# A minibinder on the helical face of a GAF domain-containing protein

The surface covered by this 63-residue minibinder is a hydrophobic patch, formed by helices and rimmed with charged loops, on a GAF domain-containing protein from Alphaproteobacteria.

Target sequence: MVEYSKYNIDRSYDFWNILLQKCLDEDSVESALSVVTKAIIEILGDKSAHLKPGGLRDGETQYSVSAAVMISKEKKLNIFFAQQNFPDHQYRLKIPLDHGHPGIVVKNEQPLLLSNTDEHQDFKQILDTSRMGSSIYYPFFWKGQMLGQLICGSQARNTYRNLDLELIKPFAKIASLLWVSHNGSDTLTIEK

Starting binder: MSKKSKITAEEMRKYLDENFSEEEIEDIKKRPPEAKRIIYFILAANQGDDDPSNPELDKLVDE

Co-folded model of the target and the binder:
């Protein structure tokens, strides 16, 4: 057996331990979920997509966004929590439950991957700042019931690929655990 | 999946070749060693190998 003290086996194990400890240190469901939505921006996506042909159009600047998007108690809204890099005036964004691709995820309860949104005429711009060029949506569940979905968006086309559908899976599981353990549904009843 | 089998480096290479594009595989390989280790662990865990200490994953990182 290779001696793991020599190889710091801990890098993968330490990552998850540290991530989970950061979540445990948070006092609110939203701050705990923010640990997750920050992590998926760092882990997911082709980090050089913006440098490749067709990645950015003239005048576009690369940036990425993420959120945990929760189904409201009355099942009428998708409510954005733990938003990363959204403009300040779109904090706690609320959209109709059937709006855009998040709505399709709610309807079908299946992930969606839009590697290049230029190829999707039905793509609806959610951010006021720009139309995302690549997006990925992954639902998460508790006891068979969909609670919400993790969403990432990137300005560069072809940022998200099939690999990212695999990479996002454990983060979606953690999101469901955080939501339930922090009684996240109580937060939905006090939303403005 | 809960089979608790330990994936070998060769099995992971085959999985990557069968499921992802050359561009996706190259993206993994370009990442810093810490990110590669996290990615390989996620992919192994999704296939039922939940041992974060599996030394075969370190072989992949070292490539």
């Amino acid at each position: 057996m290779v001696e793991y003290s020599k190889y710091n086996i801990d890098r993968s194990y330490d990552f998850w331990n540290i991530l989970l400890q950061k979540c445990l240190d948070e006092d609110s469901v939203e701050s705990a979920l923010s640990v997750v939505t920050k992590a998926i921006i760092e882990i997911l996506g082709d980090k050089s997509a913006h440098l490749k042909p067709g990645g950015l159009r003239d005048g576009e600047t690369q940036y990425s966004v993420s959120a945990a998007v929760m189904i409201s108690k009355e099942k009428k809204l998708n409510i954005f929590f733990a938003q990363q890099n959204f403009p300040d005036h779109q904090y706690r964004l609320k959209i109709p439950l059937d709006h855009g691709h998040p709505g399709i995820v709610v309807k079908n309860e299946q992930p969606l991957l839009l590697s290049n949104t230029d190829e999707h005429q039905d793509f609806k711009q959610i951010l006021d700042t720009s139309r995302m060029g690549s997006s990925i949506y992954y639902p998460f569940f508790w006891k068979g019931q969909m609670l919400g979905q993790l969403i990432c968006g990137s300005q560069a086309r072809n940022t998200y690929r099939n690999l990212d559908l695999e990479l996002i899976k454990p983060f979606a599981k953690i999101a469901s655990l955080l939501w339930v353990s922090h009684n996240g549904s109580d937060t939905l009843t006090i939303e403005k | 999946m809960s089979k608790k089998s330990k994936i070998t480096a060769e099995e992971m290479r085959k999985y990557l070749d069968e499921n992802f594009s050359e561009e996706e595989i190259e993206d993994i390989k370009k990442r810093p060693p810490e990110a590669k280790r996290i990615i390989y662990f996620i992919l192994a865990a999704n296939q039922g190998d939940d041992d974060p200490s599996n030394p075969e994953l370190d072989k992949l990182v070292d490539e």

Target residues F15, W16, I43, L163, L167 and P170 form the patch, with the N8–R11 loop on one side and D46, K47 and R161 on another. All structures are computed, and every effect comes from comparing predicted interfaces rather than from measurement.

## The hydrophobic patch

The first variant is E24K/I38V/F41A/D58E. Binder E24 hydrogen-bonds to the backbone of target N162 and L163, I38 and F41 rest on target F15 and W16 respectively, and D58 has no steady partner. Swap in these changes and predicted binding ends up weaker than at the start. The model cannot place the variant confidently. Charge reversal and smaller hydrophobic side chains are both plausible causes.

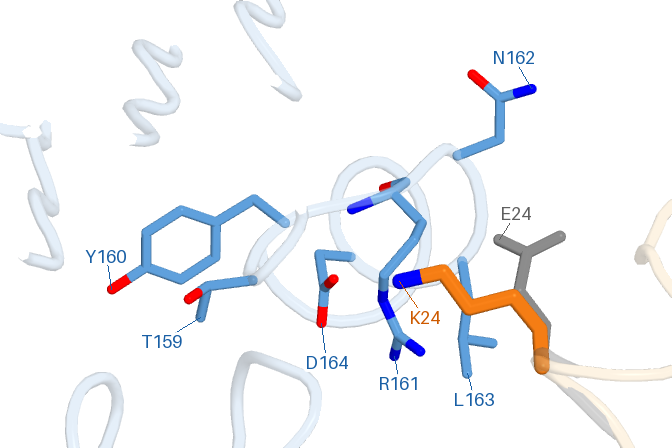
E24K, overlaid on the earlier pose near target R161, N162 and L163, with the old side chain gray, the new one orange and target residues blue. Here and below, any dashes link polar atoms that lie close in one sampled model; the text goes by what most predictions agree on, which may be fewer bonds.

A35I enlarges an alanine in binder helix 3 that makes no steady contact. The change is expected to strengthen the complex greatly, and it becomes the running best. I35 meets target I43, probably burying more hydrophobic surface, while binder R31 trades a backbone hydrogen bond with target G45 for one with E42.

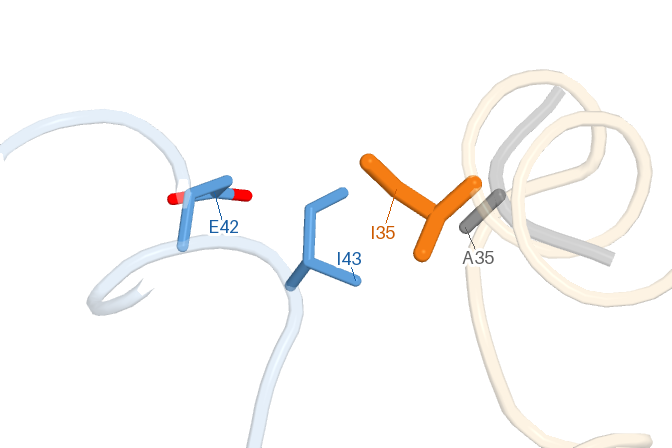
A35I beside target E42 and I43.

## The N-terminal loop and the rim of the patch

In R37Y/P52F/P55E/L57Q, only R37 starts with a steady contact, against target D10. Against the running best, the set is predicted to make a better binder, and all four changes are carried forward. Y37 lies against target R11, Q57 hydrogen-bonds to target D10, F52 grazes that aspartate, and E55 remains free. Binder D58 also gains a salt bridge to target R11. Fuller engagement of the loop probably helps, though no single change can take the credit.

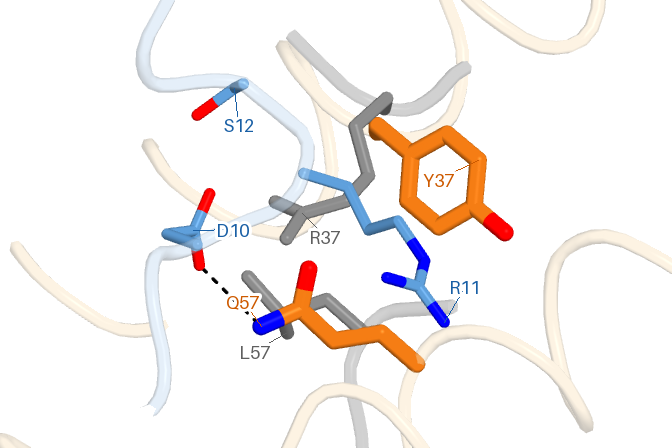
R37Y and L57Q with target D10, R11 and S12.

I42A/N54D alters an isoleucine seated on target W16, L167 and P170 and an asparagine that hydrogen-bonds to target N8 and the backbone of I9 and R11. This variant should bind far less tightly than the running best, by prediction. No reliable pose emerges. Alanine may leave a cavity, and aspartate lacks asparagine's hydrogen-bond donor.

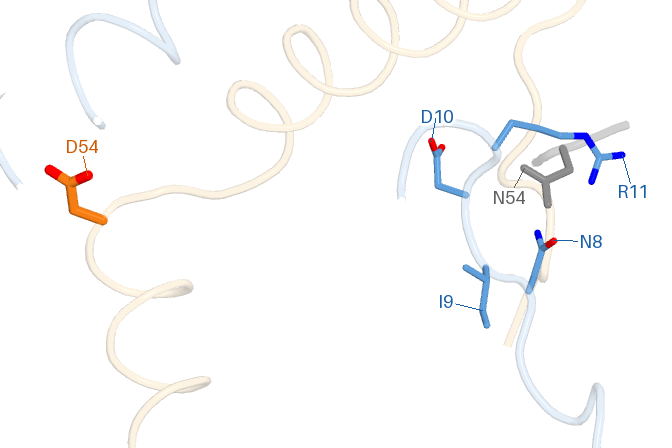
N54D, overlaid on the earlier pose beside target N8 through R11.

R31L/I38S/I39L/N54D combines that asparagine change with three others. Binder R31 bonds to the backbone of target E42 and I43, I38 covers target F15 and I43, and I39 touches target L167. Swap in all four and modelled binding ends up much weaker. The binder's placement becomes uncertain, perhaps because polar anchors and hydrophobic cover disappear together.

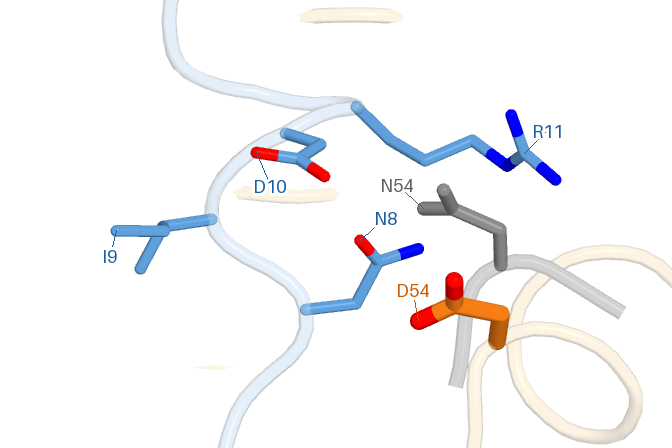
N54D with target N8, I9, D10 and R11.

F20I/E24L/R31Q/N54M replaces a phenylalanine lying on target N162, L163 and E166, along with three side chains that bond to the target backbone. It is expected to weaken the complex severely. No dependable arrangement is found, so lost hydrogen bonds are only a likely explanation.

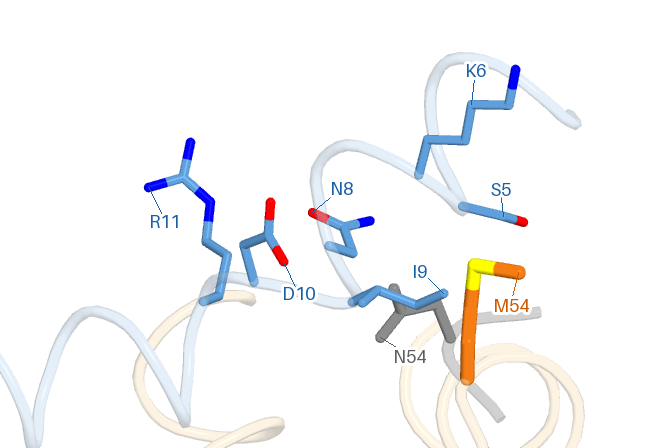
N54M near target N8, I9 and R11.

R31M/F41L changes the same backbone-binding arginine and the ring that now touches target D10 and W16. Against the running best, the pair is predicted to leave a far poorer binder. The model settles on no trustworthy pose. Methionine cannot reproduce arginine's hydrogen bonds and leucine offers less surface than phenylalanine, so either could contribute.

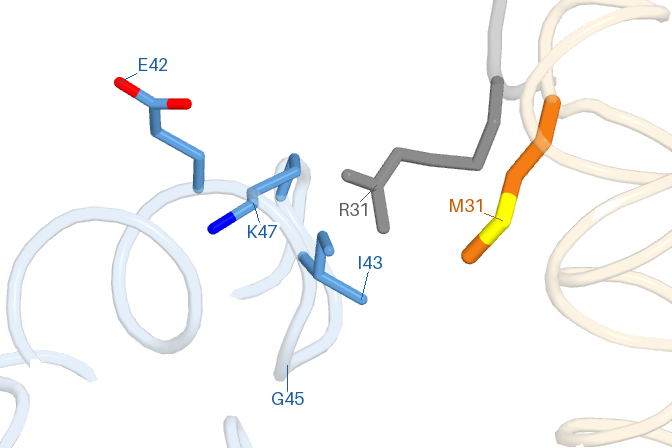
R31M beside target E42, I43, G45 and K47.

## Along the helix that follows target R161

F20M/E23D alters the phenylalanine on target N162, L163 and E166 and a helix 2 glutamate that forms a salt bridge with target R161. The variant should bind more tightly than the running best in the model, and both changes are kept. M20 retains target N162 and L163 but loses E166, while D23 only brushes target R161. These reduced contacts do not explain the gain.

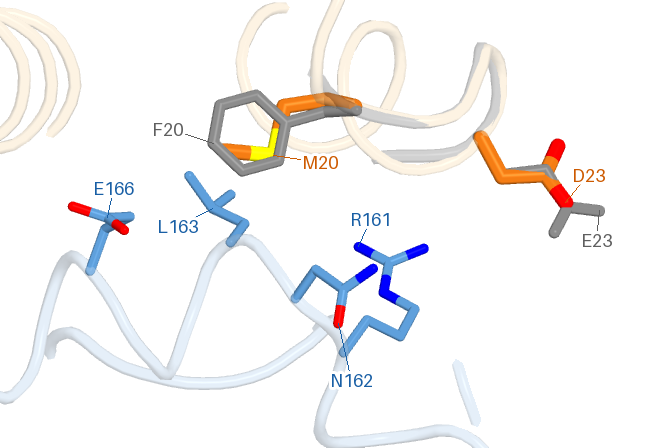
F20M and E23D with target R161, N162, L163 and E166.

E24D/I39K changes the glutamate bonded to the backbone of target N162 and L163 and the isoleucine on target L167. Swap in this pair and predicted binding ends up far weaker. The variant cannot be positioned reliably. Aspartate may fall short of the backbone, and lysine would bring charge onto a hydrophobic surface.

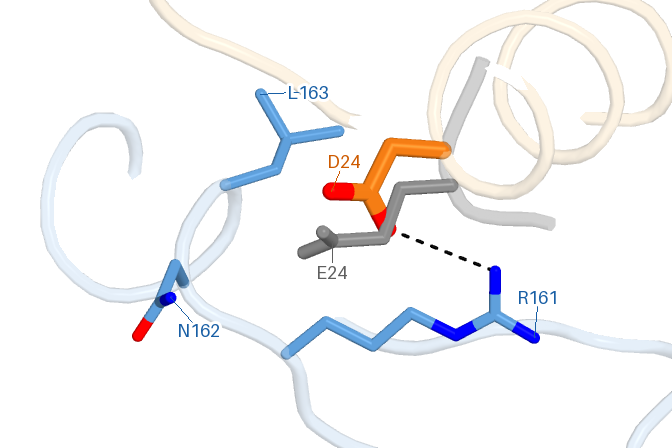
E24D near target R161, N162 and L163.

E24L/Q57R replaces that glutamate and the glutamine bonded to target D10. The pair is expected to weaken the complex greatly. R57 forms a salt bridge with target D10, and L24 still touches target R161 and L163 but makes no hydrogen bonds. Their loss plausibly outweighs the new ion pair.

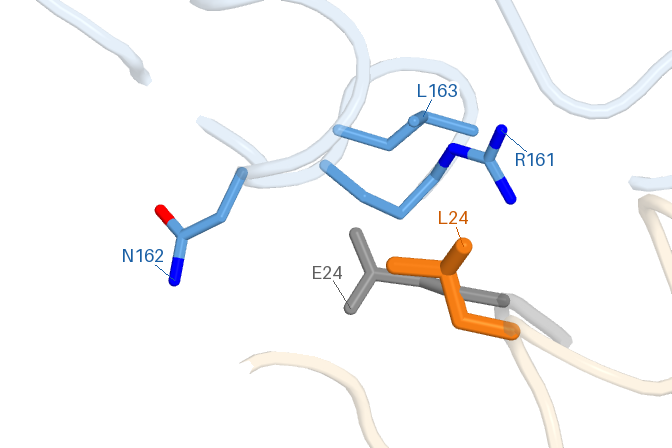
E24L beside target R161, N162 and L163.

N46R/Q57L changes two binder amides. N46 bonds to the backbone and side chain of target E166 and leans on K169, while Q57 bonds to target D10. Against the running best, the predicted result is a much poorer binder. No convincing pose results, possibly because neither replacement can match the amides' bonding geometry.

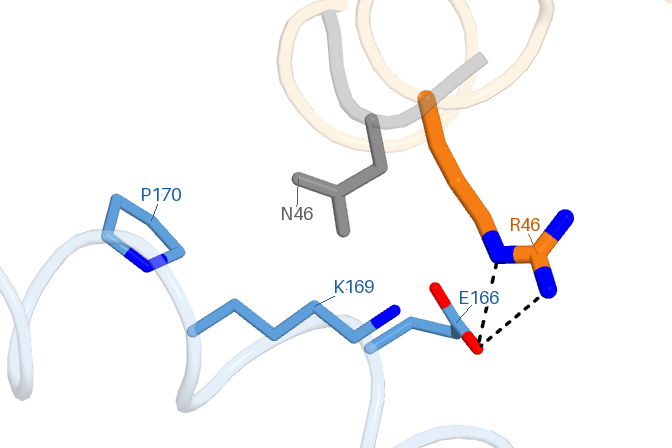
N46R with target E166, K169 and P170.

In D27R/F41L/L43I/N54V, the original D27 pairs with target R161, F41 covers target D10 and W16, L43 touches target L163 and E166, and N54 bonds to the target's N-terminal loop. The variant should have far lower predicted affinity than the running best. R27 finds a salt bridge with target D164, but L41 loses target W16, I43 scarcely reaches target L163, and V54 makes no hydrogen bonds. These scattered losses probably add up.

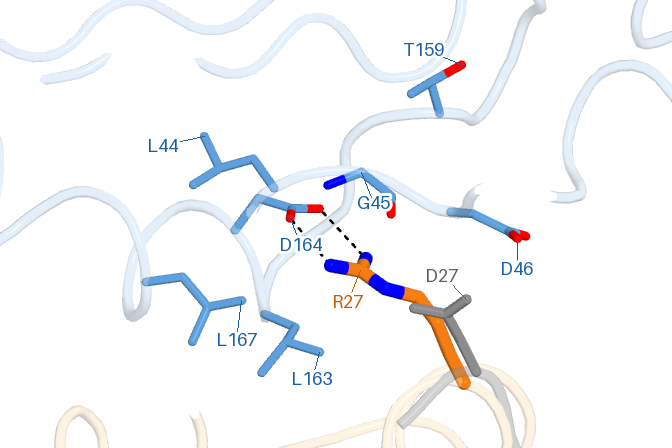
D27R among target G45, D46, L163 and D164.

E24R/I39V/F41Q/D58E changes the backbone-binding glutamate, the residues on target L167 and W16, and the aspartate paired with target R11. Swap in the set and computed binding ends up much weaker. V39 and E58 preserve their contacts. R24 pairs with target D164 but gives up the backbone bonds, and Q41 leaves target W16, making these two the likelier causes.

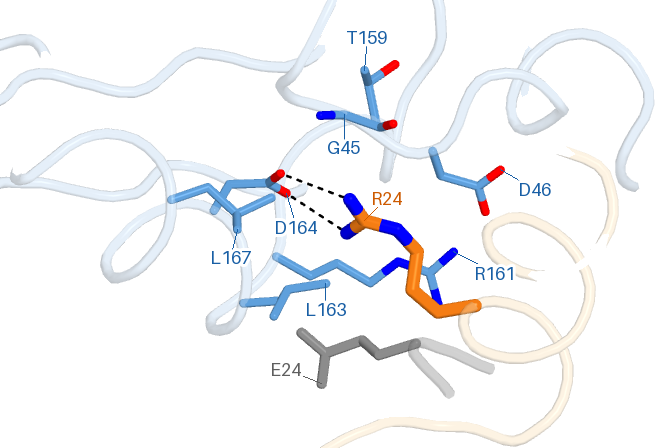
E24R among target D46, R161, L163 and D164.

I42A, now alone, trims the side chain nestled among target W16, L167 and P170. It is expected to weaken the complex sharply. This one change is enough to leave the pose unresolved, suggesting that the isoleucine's bulk anchors helix 3 in the patch.

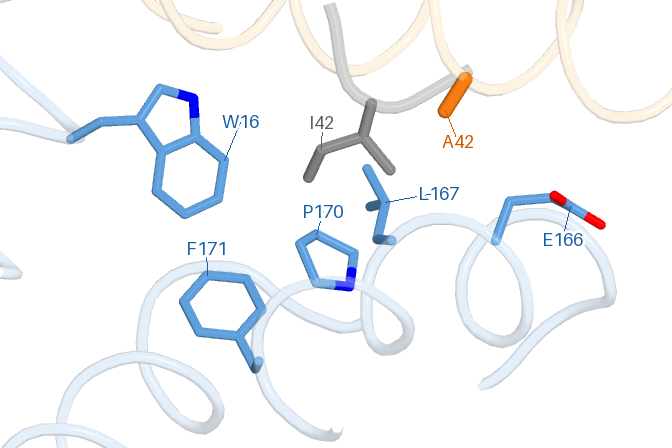
I42A with target W16, L167, P170 and F171.

E24H isolates the position that bonds to the backbone of target N162 and L163. Against the running best, it is predicted to make a far poorer binder. H24 keeps only a contact with target R161. Backbone NH groups are exposed at the start of a helix, and glutamate probably has both the charge and the reach to cap them, a combination that every replacement tried lacks.

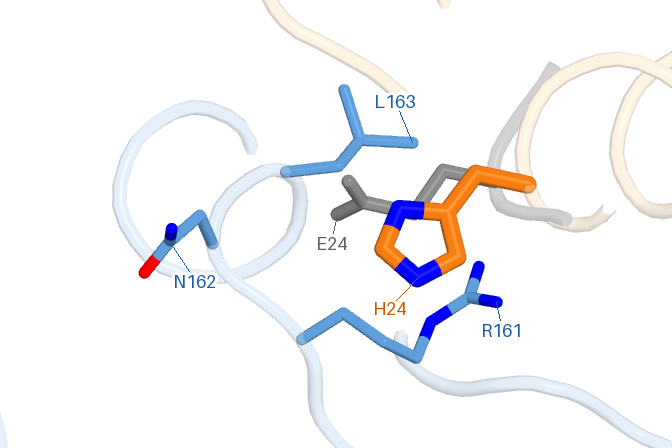
E24H beside target R161, N162 and L163.

D23Y puts an aromatic ring in place of the aspartate that skims target R161. The variant should bind less tightly than the running best, according to the prediction. Y23 has no steady partner. Losing a negative charge near the arginine may matter, although the contacts offer little evidence.

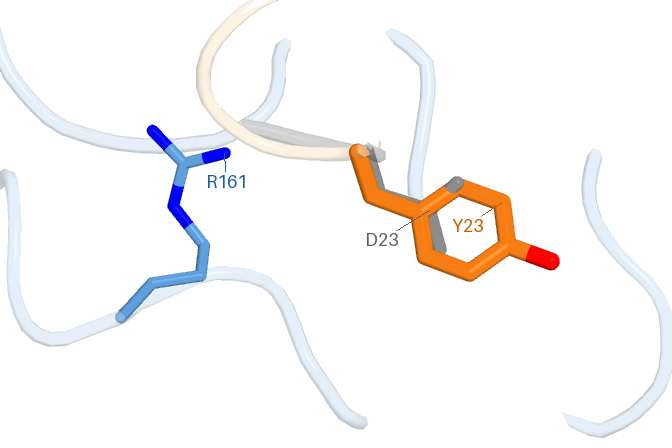
D23Y and target R161.

## The whole interface

The best design overall carries F20M/E23D/A35I/R37Y/P52F/P55E/L57Q. Its interface is modelled confidently, and it is predicted to bind far better than the starting binder.

Final binder: MSKKSKITAEEMRKYLDENMSEDEIEDIKKRPPEIKYIIYFILAANQGDDDFSNEEQDKLVDE

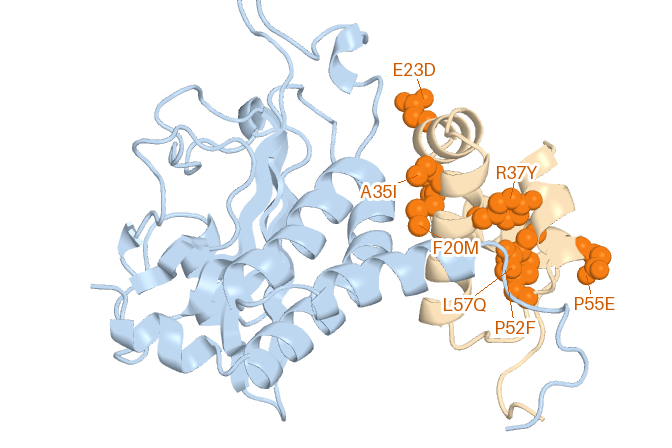
The final complex, with the target pale blue, the binder pale orange and side chains that differ from the start as orange spheres.

The predictions favor a hydrophobic helix held between polar anchors. Single changes give the clearest support to three binder residues: I42 against target W16, L167 and P170; E24 at the backbone of target N162 and L163; and I35 near target I43, although that contact is not steady in the final model.

Evidence from combined changes is less direct. It favors keeping binder I38, I39, F41 and L43 on the patch, R31 and N46 as hydrogen-bonding groups at its rim, and Y37, N54, Q57 and D58 along the target's N-terminal loop. The predictions argue against shrinking the central hydrophobic side chains or making them polar, and against giving up hydrogen bonds to the target backbone, even when a new salt bridge forms in exchange.